The target is methylated-DNA--[protein]-cysteine S-methyltransferase from Cardinium.

Target sequence: MKTISLKWVQTSSNAIDSLMIYYTYINTRMGRILLTASNDKLIGLHIEGQKHFPIIKDYWQHNPHIAVFTNTKIQLNDYFRLKSSYFNIDYRLNGTSFQKNIWQSLTRIPYGVVCTYKTFASLTAYPHAIRAVASAIGKNPLSILLPCHRVIRSDGSLGGYAAGTAVKKQLLTLEAQAIS

Starting minibinder: MDERAIKKIKIMLKFLIEMIMELKEAVKKLKKKGSSDDNSDDIELYKILLKKLRKKIKKFIKELRKIKQ

Backbone model:
């Protein structure tokens, strides 16, 4: 049996890739992390056991070798080893215009810096909607990469975190230990 | 002269200074609540973060002085 022509196979594979949601798991010191991607852009980074962890659909395909997963794994490894203080990963946000503004604004909080929910809201397009801003922060689809762990309560408590307060403290402690 | 770069640095400095004040207040509030294992750990974490924040401010001031030369 001869294979389908290489050109046809490549064309069909590219069309399938653009419609497919890929996923993989990686092991980290914060536990197992689910990565999800579409069209070679990261669409999810979820710590196993966190709130709003996605339900893996039957039609999603496990594939640890797509380019964005390989890049994300390398950069997460560098982050946890204190070798890098930033991420350069192609991602796409799916959500309301309000949610996307809040999630994108999280990147304005520098590595090793914290701010309150009130001050964070002032960085967004919705400075007076503090409760709604906090709700959107809790639904962050790209944990760690979009640094919602850097937002704390004004009373000094860490506040909530989708993966739990212990993980939030571990991330902040890691960033506090980084040498300039 | 890059006025856009100067404005960005000034905005970041204002933000970082505000964060110093908020973090100092957070430490005060935790100390008032009394000593518990969670409060003590959080106070120590915030003191380390304050140190890093002061370093970042120093870097931005240095960068601003360089541009103004």
């Amino acid at each position: 049996m001869k294979t389908i022509s290489l050109k046809w196979v490549q064309t069909s594979s590219n069309a399938i890739d653009s419609l497919m949601i890929y996923y993989t798991y990686i092991n980290t010191r914060m536990g197992r992390i689910l990565l999800t991607a579409s069209n070679d852009k990261l669409i999810g980074l979820h710590i196993e056991g966190q709130k709003h962890f996605p339900i893996i659909k039957d039609y999603w395909q496990h594939n640890p070798h797509i380019a964005v997963f390989t890049n994300t794994k390398i950069q997460l490894n560098d982050y946890f080893r204190l070798k890098s203080s930033y991420f350069n990963i192609d991602y796409r946000l799916n959500g309301t215009s309000f949610q996307k503004n809040i999630w994108q604004s999280l990147t304005r909080i520098p590595y090793g810096v914290v701010c309150t929910y009130k001050t964070f809201a002032s960085l967004t397009a919705y400075p007076h909607a503090i409760r709604a801003v906090a709700s959107a922060i809790g639904k962050n689809p790209l944990s760690i990469l979009l640094p919602c762990h850097r937002v704390i309560r004004s009373d000094g408590s860490l506040g909530g975190y989708a993966a739990g307060t212990a993980v939030k403290k571990q991330l902040l402690t890691l960033e506090a230990q980084a040498i300039s | 002269m890059d006025e856009r770069a100067i404005k960005k640095i000034k905005i970041m400095l204002k933000f970082l200074i505000e964060m110093i004040m908020e973090l100092k207040e957070a430490v005060k509030k935790l100390k008032k609540k009394g000593s518990s294992d969670d409060n003590s750990d959080d106070i120590e974490l915030y003191k380390i973060l304050l140190k890093k924040l002061r370093k970042k401010i120093k870097k931005f001031i240095k960068e601003l002085r360089k541009i103004k030369q």

All structures and changes in binding described here are computed predictions, and none has been checked by experiment.

The first variant makes two edits to the binder, K33F and I48A. On helix 1, K33 forms a salt bridge with target D155, and on helix 2, I48 rests against target A176. With these edits, the binder is predicted to hold the target about as tightly, so the starting design remains the baseline. F33 finds no lasting partner and A48 only grazes A176, but binder L45 now reaches target T173, and binder K52 meets target Y111 and hydrogen-bonds to the backbone of target E175. These gains may offset the losses.

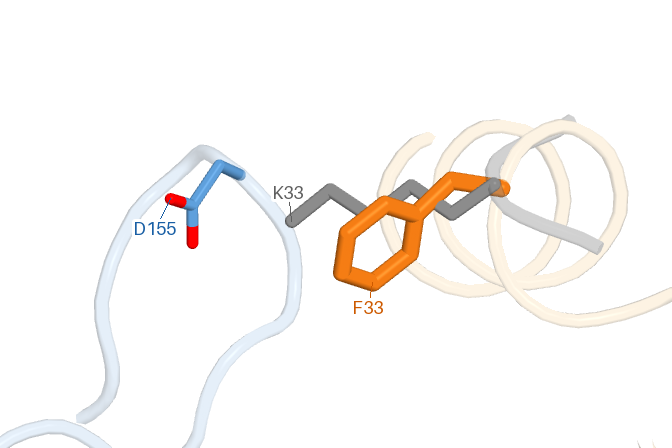
K33F near target D155, with the old side chain in gray, the new one in orange and the target residue in blue. The close-ups each come from a single predicted structure, whose polar contacts are dashed; the text follows the consensus of the predictions, so the two can differ.

Next come F15L and E18A on helix 1, with K56A on helix 2. F15 lies against target P110 and L123, E18 brushes target T119, and K56 touches target V113. Introducing these edits is expected to lower binding, and they are dropped. L15 keeps only L123, and neither alanine makes a steady contact. Shorter side chains probably cover less of the target, though the loss cannot be assigned to one edit.

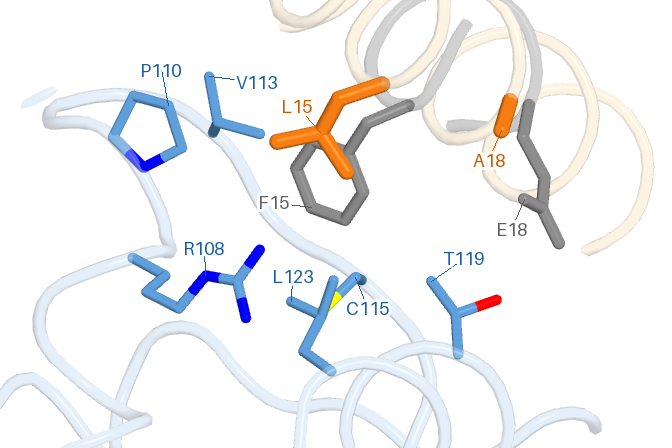
F15L and E18A with target residues including P110, T119 and L123.

A26H, K55T and K56M follow. On helix 1, the small A26 skims target D155 and G156, while on helix 2, K55 grazes target S180 and K56 meets target V113. Binding-wise, this variant is predicted to be severely impaired, and the baseline stands. The binder cannot be placed reliably on the target, so its new contacts are unknown. One possibility is that a histidine ring crowds the loop that alanine sits beside.

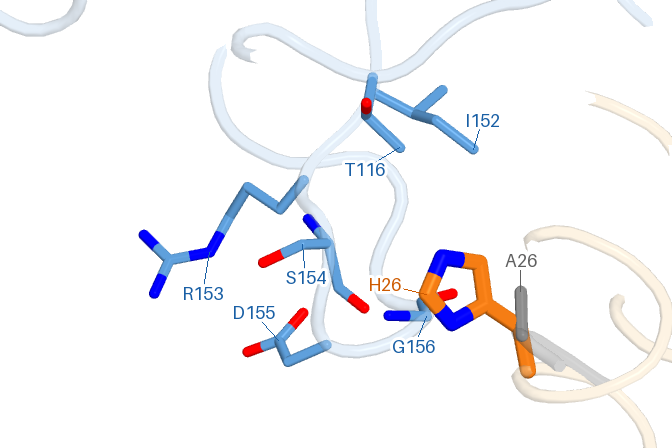
A26H beside the target stretch from I152 to G156.

Another variant combines M12F and M19Y on helix 1 with D38R on helix 2. M12 touches target P110, M19 lies across target V113, C115 and T119, and D38 just reaches target K169. The predicted binding verdict is that it has worsened, so the edits are not kept. F12 still meets P110, Y19 trades T119 for P110, and R38 remains at the fringe of K169, while binder Y46 loses its packing against target G156. The new rings may shift the binder, or arginine may be unwelcome near a positive lysine.

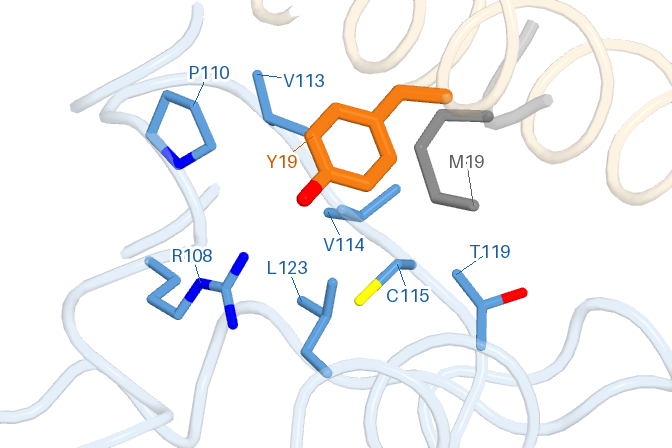
M19Y among target residues including P110, V113, C115 and T119.

The next edits are E22D on helix 1 and D42H and K52N on helix 2. E22 hydrogen-bonds to target T116 and T119, including the T116 backbone. D42 forms a salt bridge with target K169, and K52 touches target A176 and bonds to the backbone of target A178. With these edits, the modelled binder appears to bind more tightly, and it becomes the baseline.

D22 preserves the threonine hydrogen bonds, H42 exchanges the salt bridge for packing against target L158, and N52 bonds to the A176 backbone. Binder K56 gains contact with target P110 and a bond to the backbone of target Y111, while binder K29 loses its bond to target S154. Aspartate may help by making the same bonds with less flexibility to give up, but its share of the gain is not isolated.

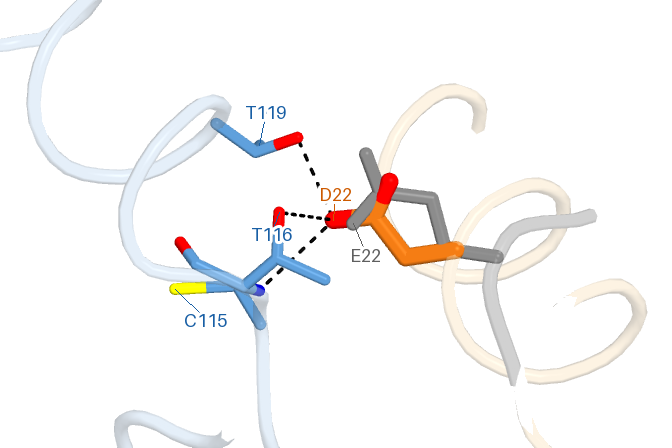
E22D with target C115, T116 and T119.

L45V and I48M both fall on helix 2, where L45 sits against target L172 and I48 against target A176. Introducing the pair is predicted to weaken binding, and the baseline is retained. V45 and M48 keep the same partners, so the contacts do not explain the loss. Valine's shorter reach and lower preference for helices could contribute.

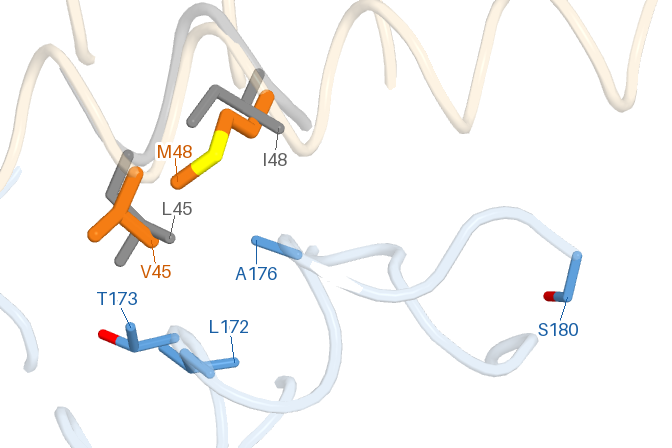
L45V and I48M facing target L172, T173, A176 and S180.

F15Y, D22W and L49M are tried together. In this baseline F15 contacts target C115, T119 and L123, D22 bonds to target T116 and T119, and L49 on helix 2 nestles against target G112, V114 and A176. Binding-wise, the variant is computed to be far worse and is discarded. No trustworthy arrangement of the complex emerges. D22W is a reasonable suspect, since a bulky indole cannot accept hydrogen bonds as a carboxylate does.

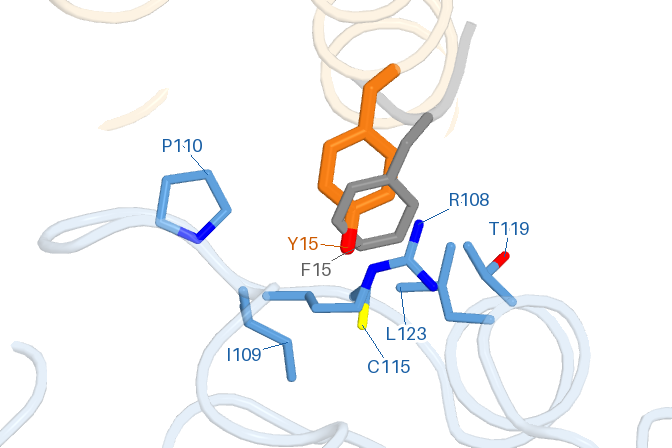
F15Y with target residues including C115, T119 and L123.

The following variant carries F15W, L45N and L53F. F15 again starts against target C115, T119 and L123, while on helix 2, L45 touches target L172 and L53 touches target V113. The verdict on predicted binding is a large decline, and the baseline stays. The binder's position is too uncertain to read contacts from. Larger rings might overfill their sites, and polar asparagine is likely a poor partner for a target leucine.

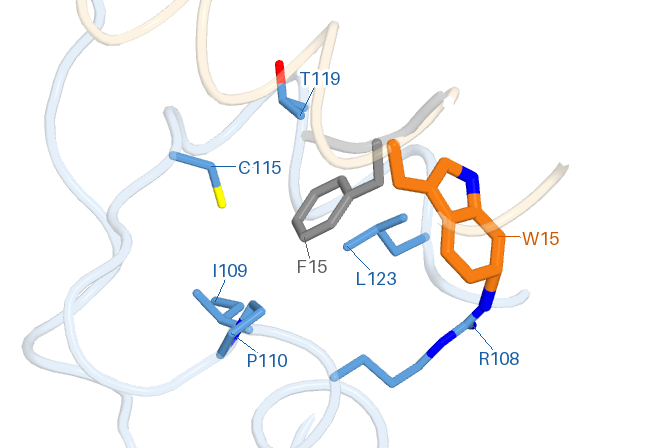
F15W near target P110, C115, T119 and L123.

Now consider F15M, E18Q and Y46R. F15 has the same partners as before, and E18 lightly brushes target T119 and S122. Y46, on helix 2, lies against target I152 and G156 and hydrogen-bonds to the G156 backbone. With these edits, the binder is predicted to bind much less tightly, so none is kept.

M15 retains only target L123, Q18 settles against T119, and R46 keeps the backbone bond without the tyrosine's packing. Binder K33 also loses its salt bridge, and binder N52 and K56 lose their bonds to the target backbone. This suggests that a hydrogen bond alone may not replace what the ring provides at position 46.

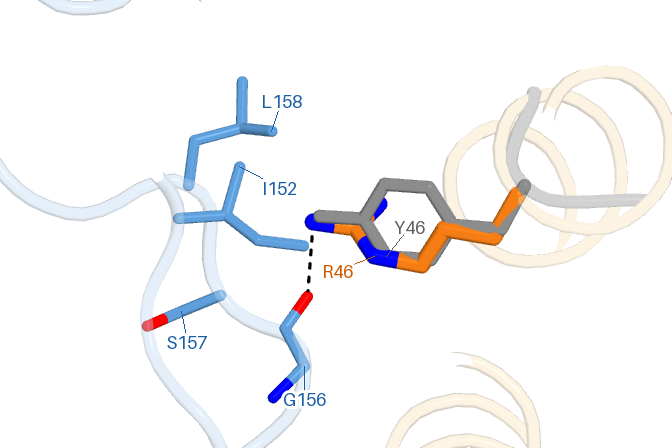
Y46R with target I152, G156, S157 and L158.

L23I, L30N and K55S come next. On helix 1, L23 contacts target V114 and L30 contacts target G156, while K55 has no steady partner. Introducing these edits is expected to leave binding about the same, and the baseline does not change. I23 still meets V114, N30 hydrogen-bonds to the G156 backbone, and S55 stays free. Binder K29 bonds to the backbone of target S154, and binder K33 swaps its salt bridge with target D155 for a backbone bond. This loop seems to accept hydrogen bonding as a fair exchange.

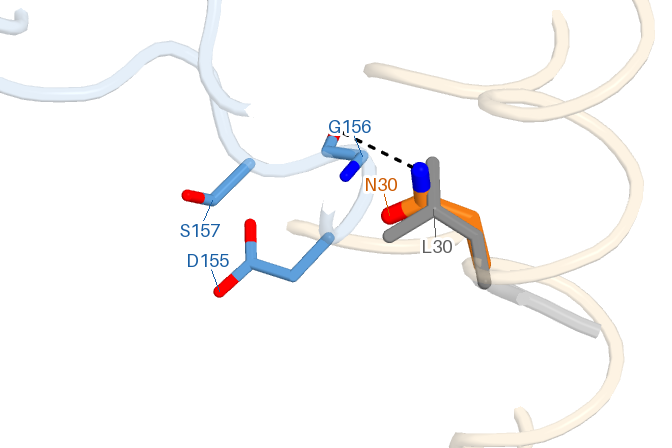
L30N beside target D155, G156 and S157.

M19K, L23V and K29Y all sit on helix 1. M19 now rests on target V114 and C115, L23 on V114, and K29 on target D155. Binding-wise, the variant is predicted to be greatly impaired and is set aside. It yields no dependable placement on the target. A plausible cause is the lysine at position 19, since burying a charge against a largely nonpolar surface is costly.

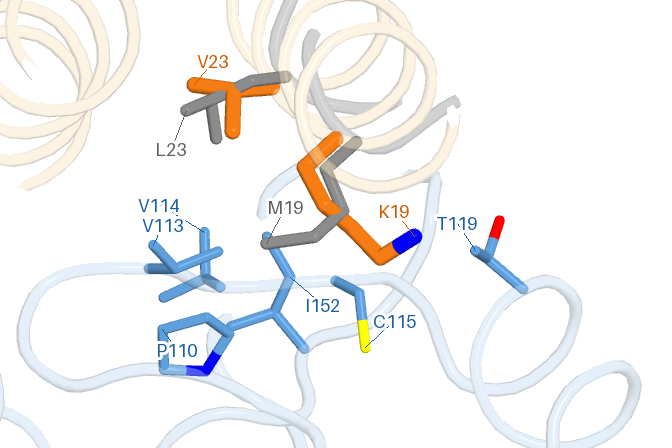
M19K and L23V with target residues including V113, V114 and C115.

M19Y returns, this time with H42Y and L49S. M19 touches target V114 and C115, H42 touches target L158, and L49 touches target G112, V114 and A176. The computed verdict is weaker binding, which leaves the baseline in place.

Y19 contacts target C115, T119 and L123, and Y42 spreads over target S157, L158 and K169. S49 touches target V113 and bonds to the V114 backbone, but gives up the leucine's packing. Binder L45 and Y46 gain some contact, while binder N52 and K56 lose their bonds to the target backbone. Lost nonpolar bulk at position 49 may matter, as may the tyrosine at 19, which has now appeared in two variants predicted to be weaker.

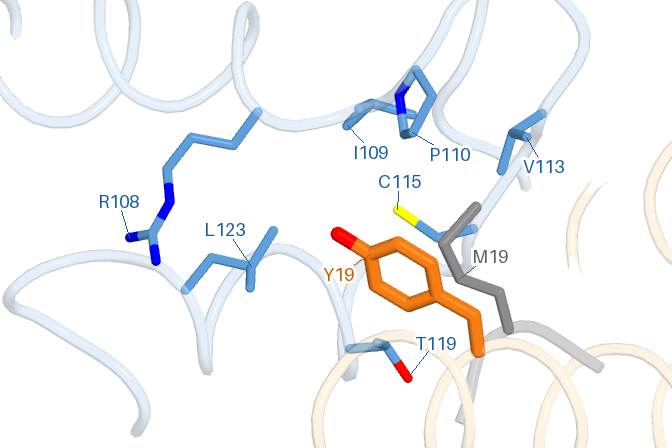
M19Y with target residues including C115, T119 and L123.

F15L is then paired with H42R. F15 contacts target C115, T119 and L123, and H42 leans on target L158. With this pair, the modelled binder appears to bind about as tightly, and the edits are not carried forward. L15 keeps only L123, R42 stays on L158, and binder M19 picks up target I109. The ring at position 15 therefore looks dispensable in this setting.

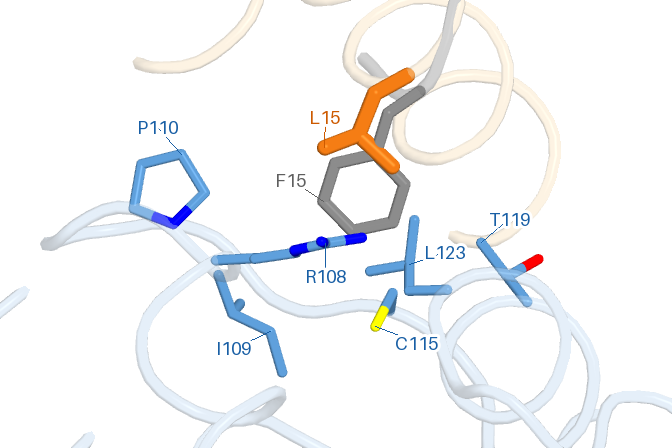
F15L near target I109, C115, T119 and L123.

L16F, A26K and L30I alter helix 1. L16 grazes target P110, A26 skims target S154, D155 and G156, and L30 rests on G156. Introducing these edits is predicted to lower binding sharply, so the baseline holds. The complex is too uncertain to show new contacts. As with A26H, a large residue replaces alanine close to the target loop, which hints at limited room, although both variants carry other edits.

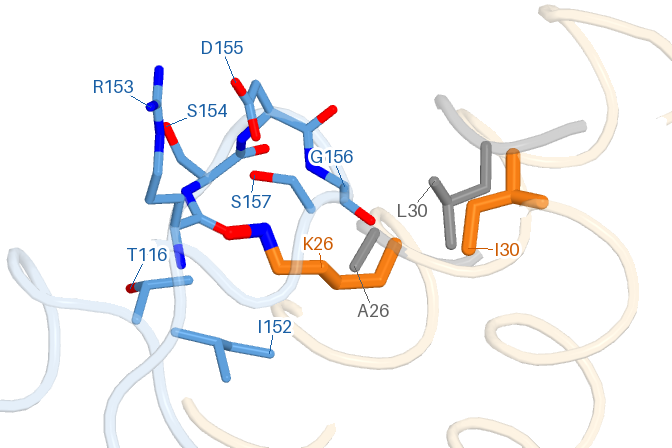
A26K and L30I alongside the target stretch from I152 to S157.

The next variant has M19F and K29M. M19 lies on target V114 and C115, and K29 lies against target D155. Binding-wise, the variant is predicted to be improved, and it becomes the baseline.

F19 spans target P110, V113, C115, T119 and L123, while M29 stays against D155. Binder D22 adds packing against C115 and T119, binder K33 bonds to the D155 backbone, and binder K56 lets go of P110 and V113. The broad nonpolar ring probably suits this patch, without the hydroxyl that tyrosine must accommodate or the charge of lysine. K29M may also contribute.

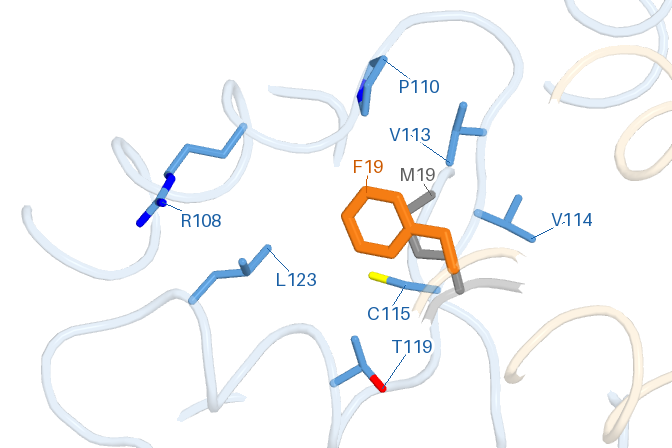
M19F among target P110, V113, C115, T119 and L123.

F15L appears again, with L23M and E63D. F15 by now touches only target L123, L23 meets target V114, and E63 on helix 2 has no lasting contact. The predicted binding verdict is an improvement, and all three edits enter the baseline. L15 and M23 keep the same partners, D63 remains free, and binder Y46 gains contact with V114. F19 may have made the ring at 15 redundant, and flexible methionine may let the side chains around V114 settle more closely, but the contacts offer only a partial explanation.

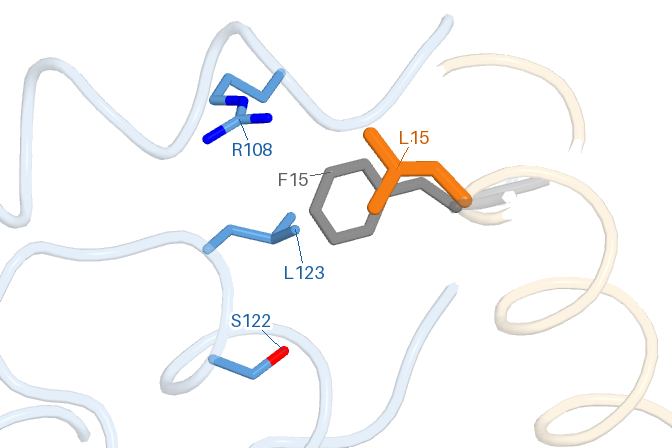
F15L with target R108, S122 and L123.

F19L, D22K and Y46W are applied to this baseline. F19 covers target P110, V113, C115, T119 and L123, and D22 bonds to target T116 and T119. Y46 contacts target V114, I152, G156 and L158 and bonds to the G156 backbone. With these edits, the binder is expected to bind far less tightly, and they are rejected. No reliable binding geometry is found. Shrinking residue 19, reversing the charge at 22 and enlarging the ring at 46 could each disrupt a well-fitted site.

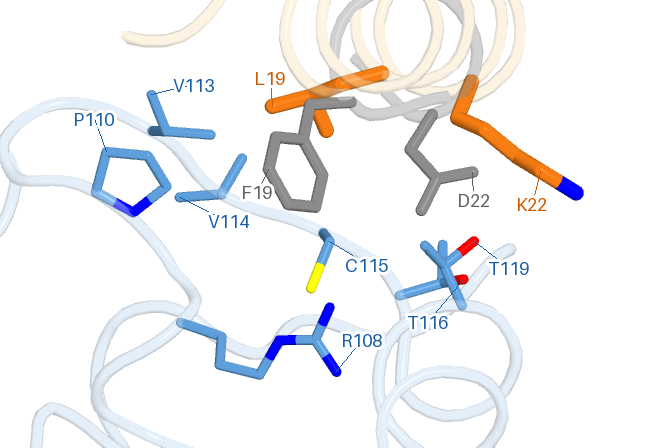
F19L and D22K, with the variant laid onto the earlier design's pose, near target P110, V113, C115, T116 and T119.

The best design overall thus carries F15L, M19F, E22D, L23M, K29M, D42H, K52N and E63D. It is predicted to bind far better than the starting design, and its interface is modelled with confidence.

Final sequence: MDERAIKKIKIMLKLLIEFIMDMKEAVKMLKKKGSSDDNSDHIELYKILLKNLRKKIKKFIKDLRKIKQ

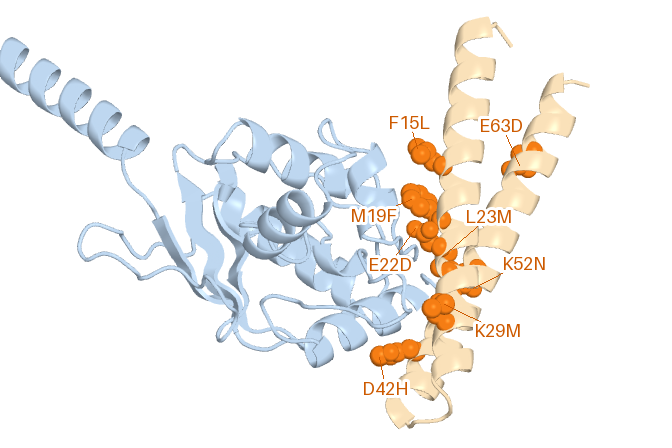
The whole final complex, with the target in pale blue, the binder in pale orange and the side chains that differ from the start as orange spheres.

Against this target, the predictions favor a binder built around positions 19, 22 and 46, with the caution that every edit was tested alongside others. Position 19 does best with phenylalanine, spread over target P110, V113, C115, T119 and L123. Position 22 suits a carboxylate, aspartate in the best design, that hydrogen-bonds to target T116 and T119. Position 46 suits tyrosine, which both lies against target V114, I152 and L158 and bonds to the backbone of target G156.

Around these, the predictions favor nonpolar side chains of moderate size: binder L15 on target L123, M23 and L49 on target V114, and L45 and I48 on target L172 and A176. The edges allow more choice. Binder K33 pairs with target D155, H42 rests on target L158 and N52 bonds to the backbone of target A176, yet positions 30, 33 and 42 each change in variants with little net effect on predicted binding.

The changes to avoid, judging by the variants predicted to bind less well, are bulk at position 26, charge or a hydroxyl at 19, loss of the carboxylate at 22, replacement of Y46, rings larger than phenylalanine at 15, and small or polar substitutes for the leucines at 45 and 49.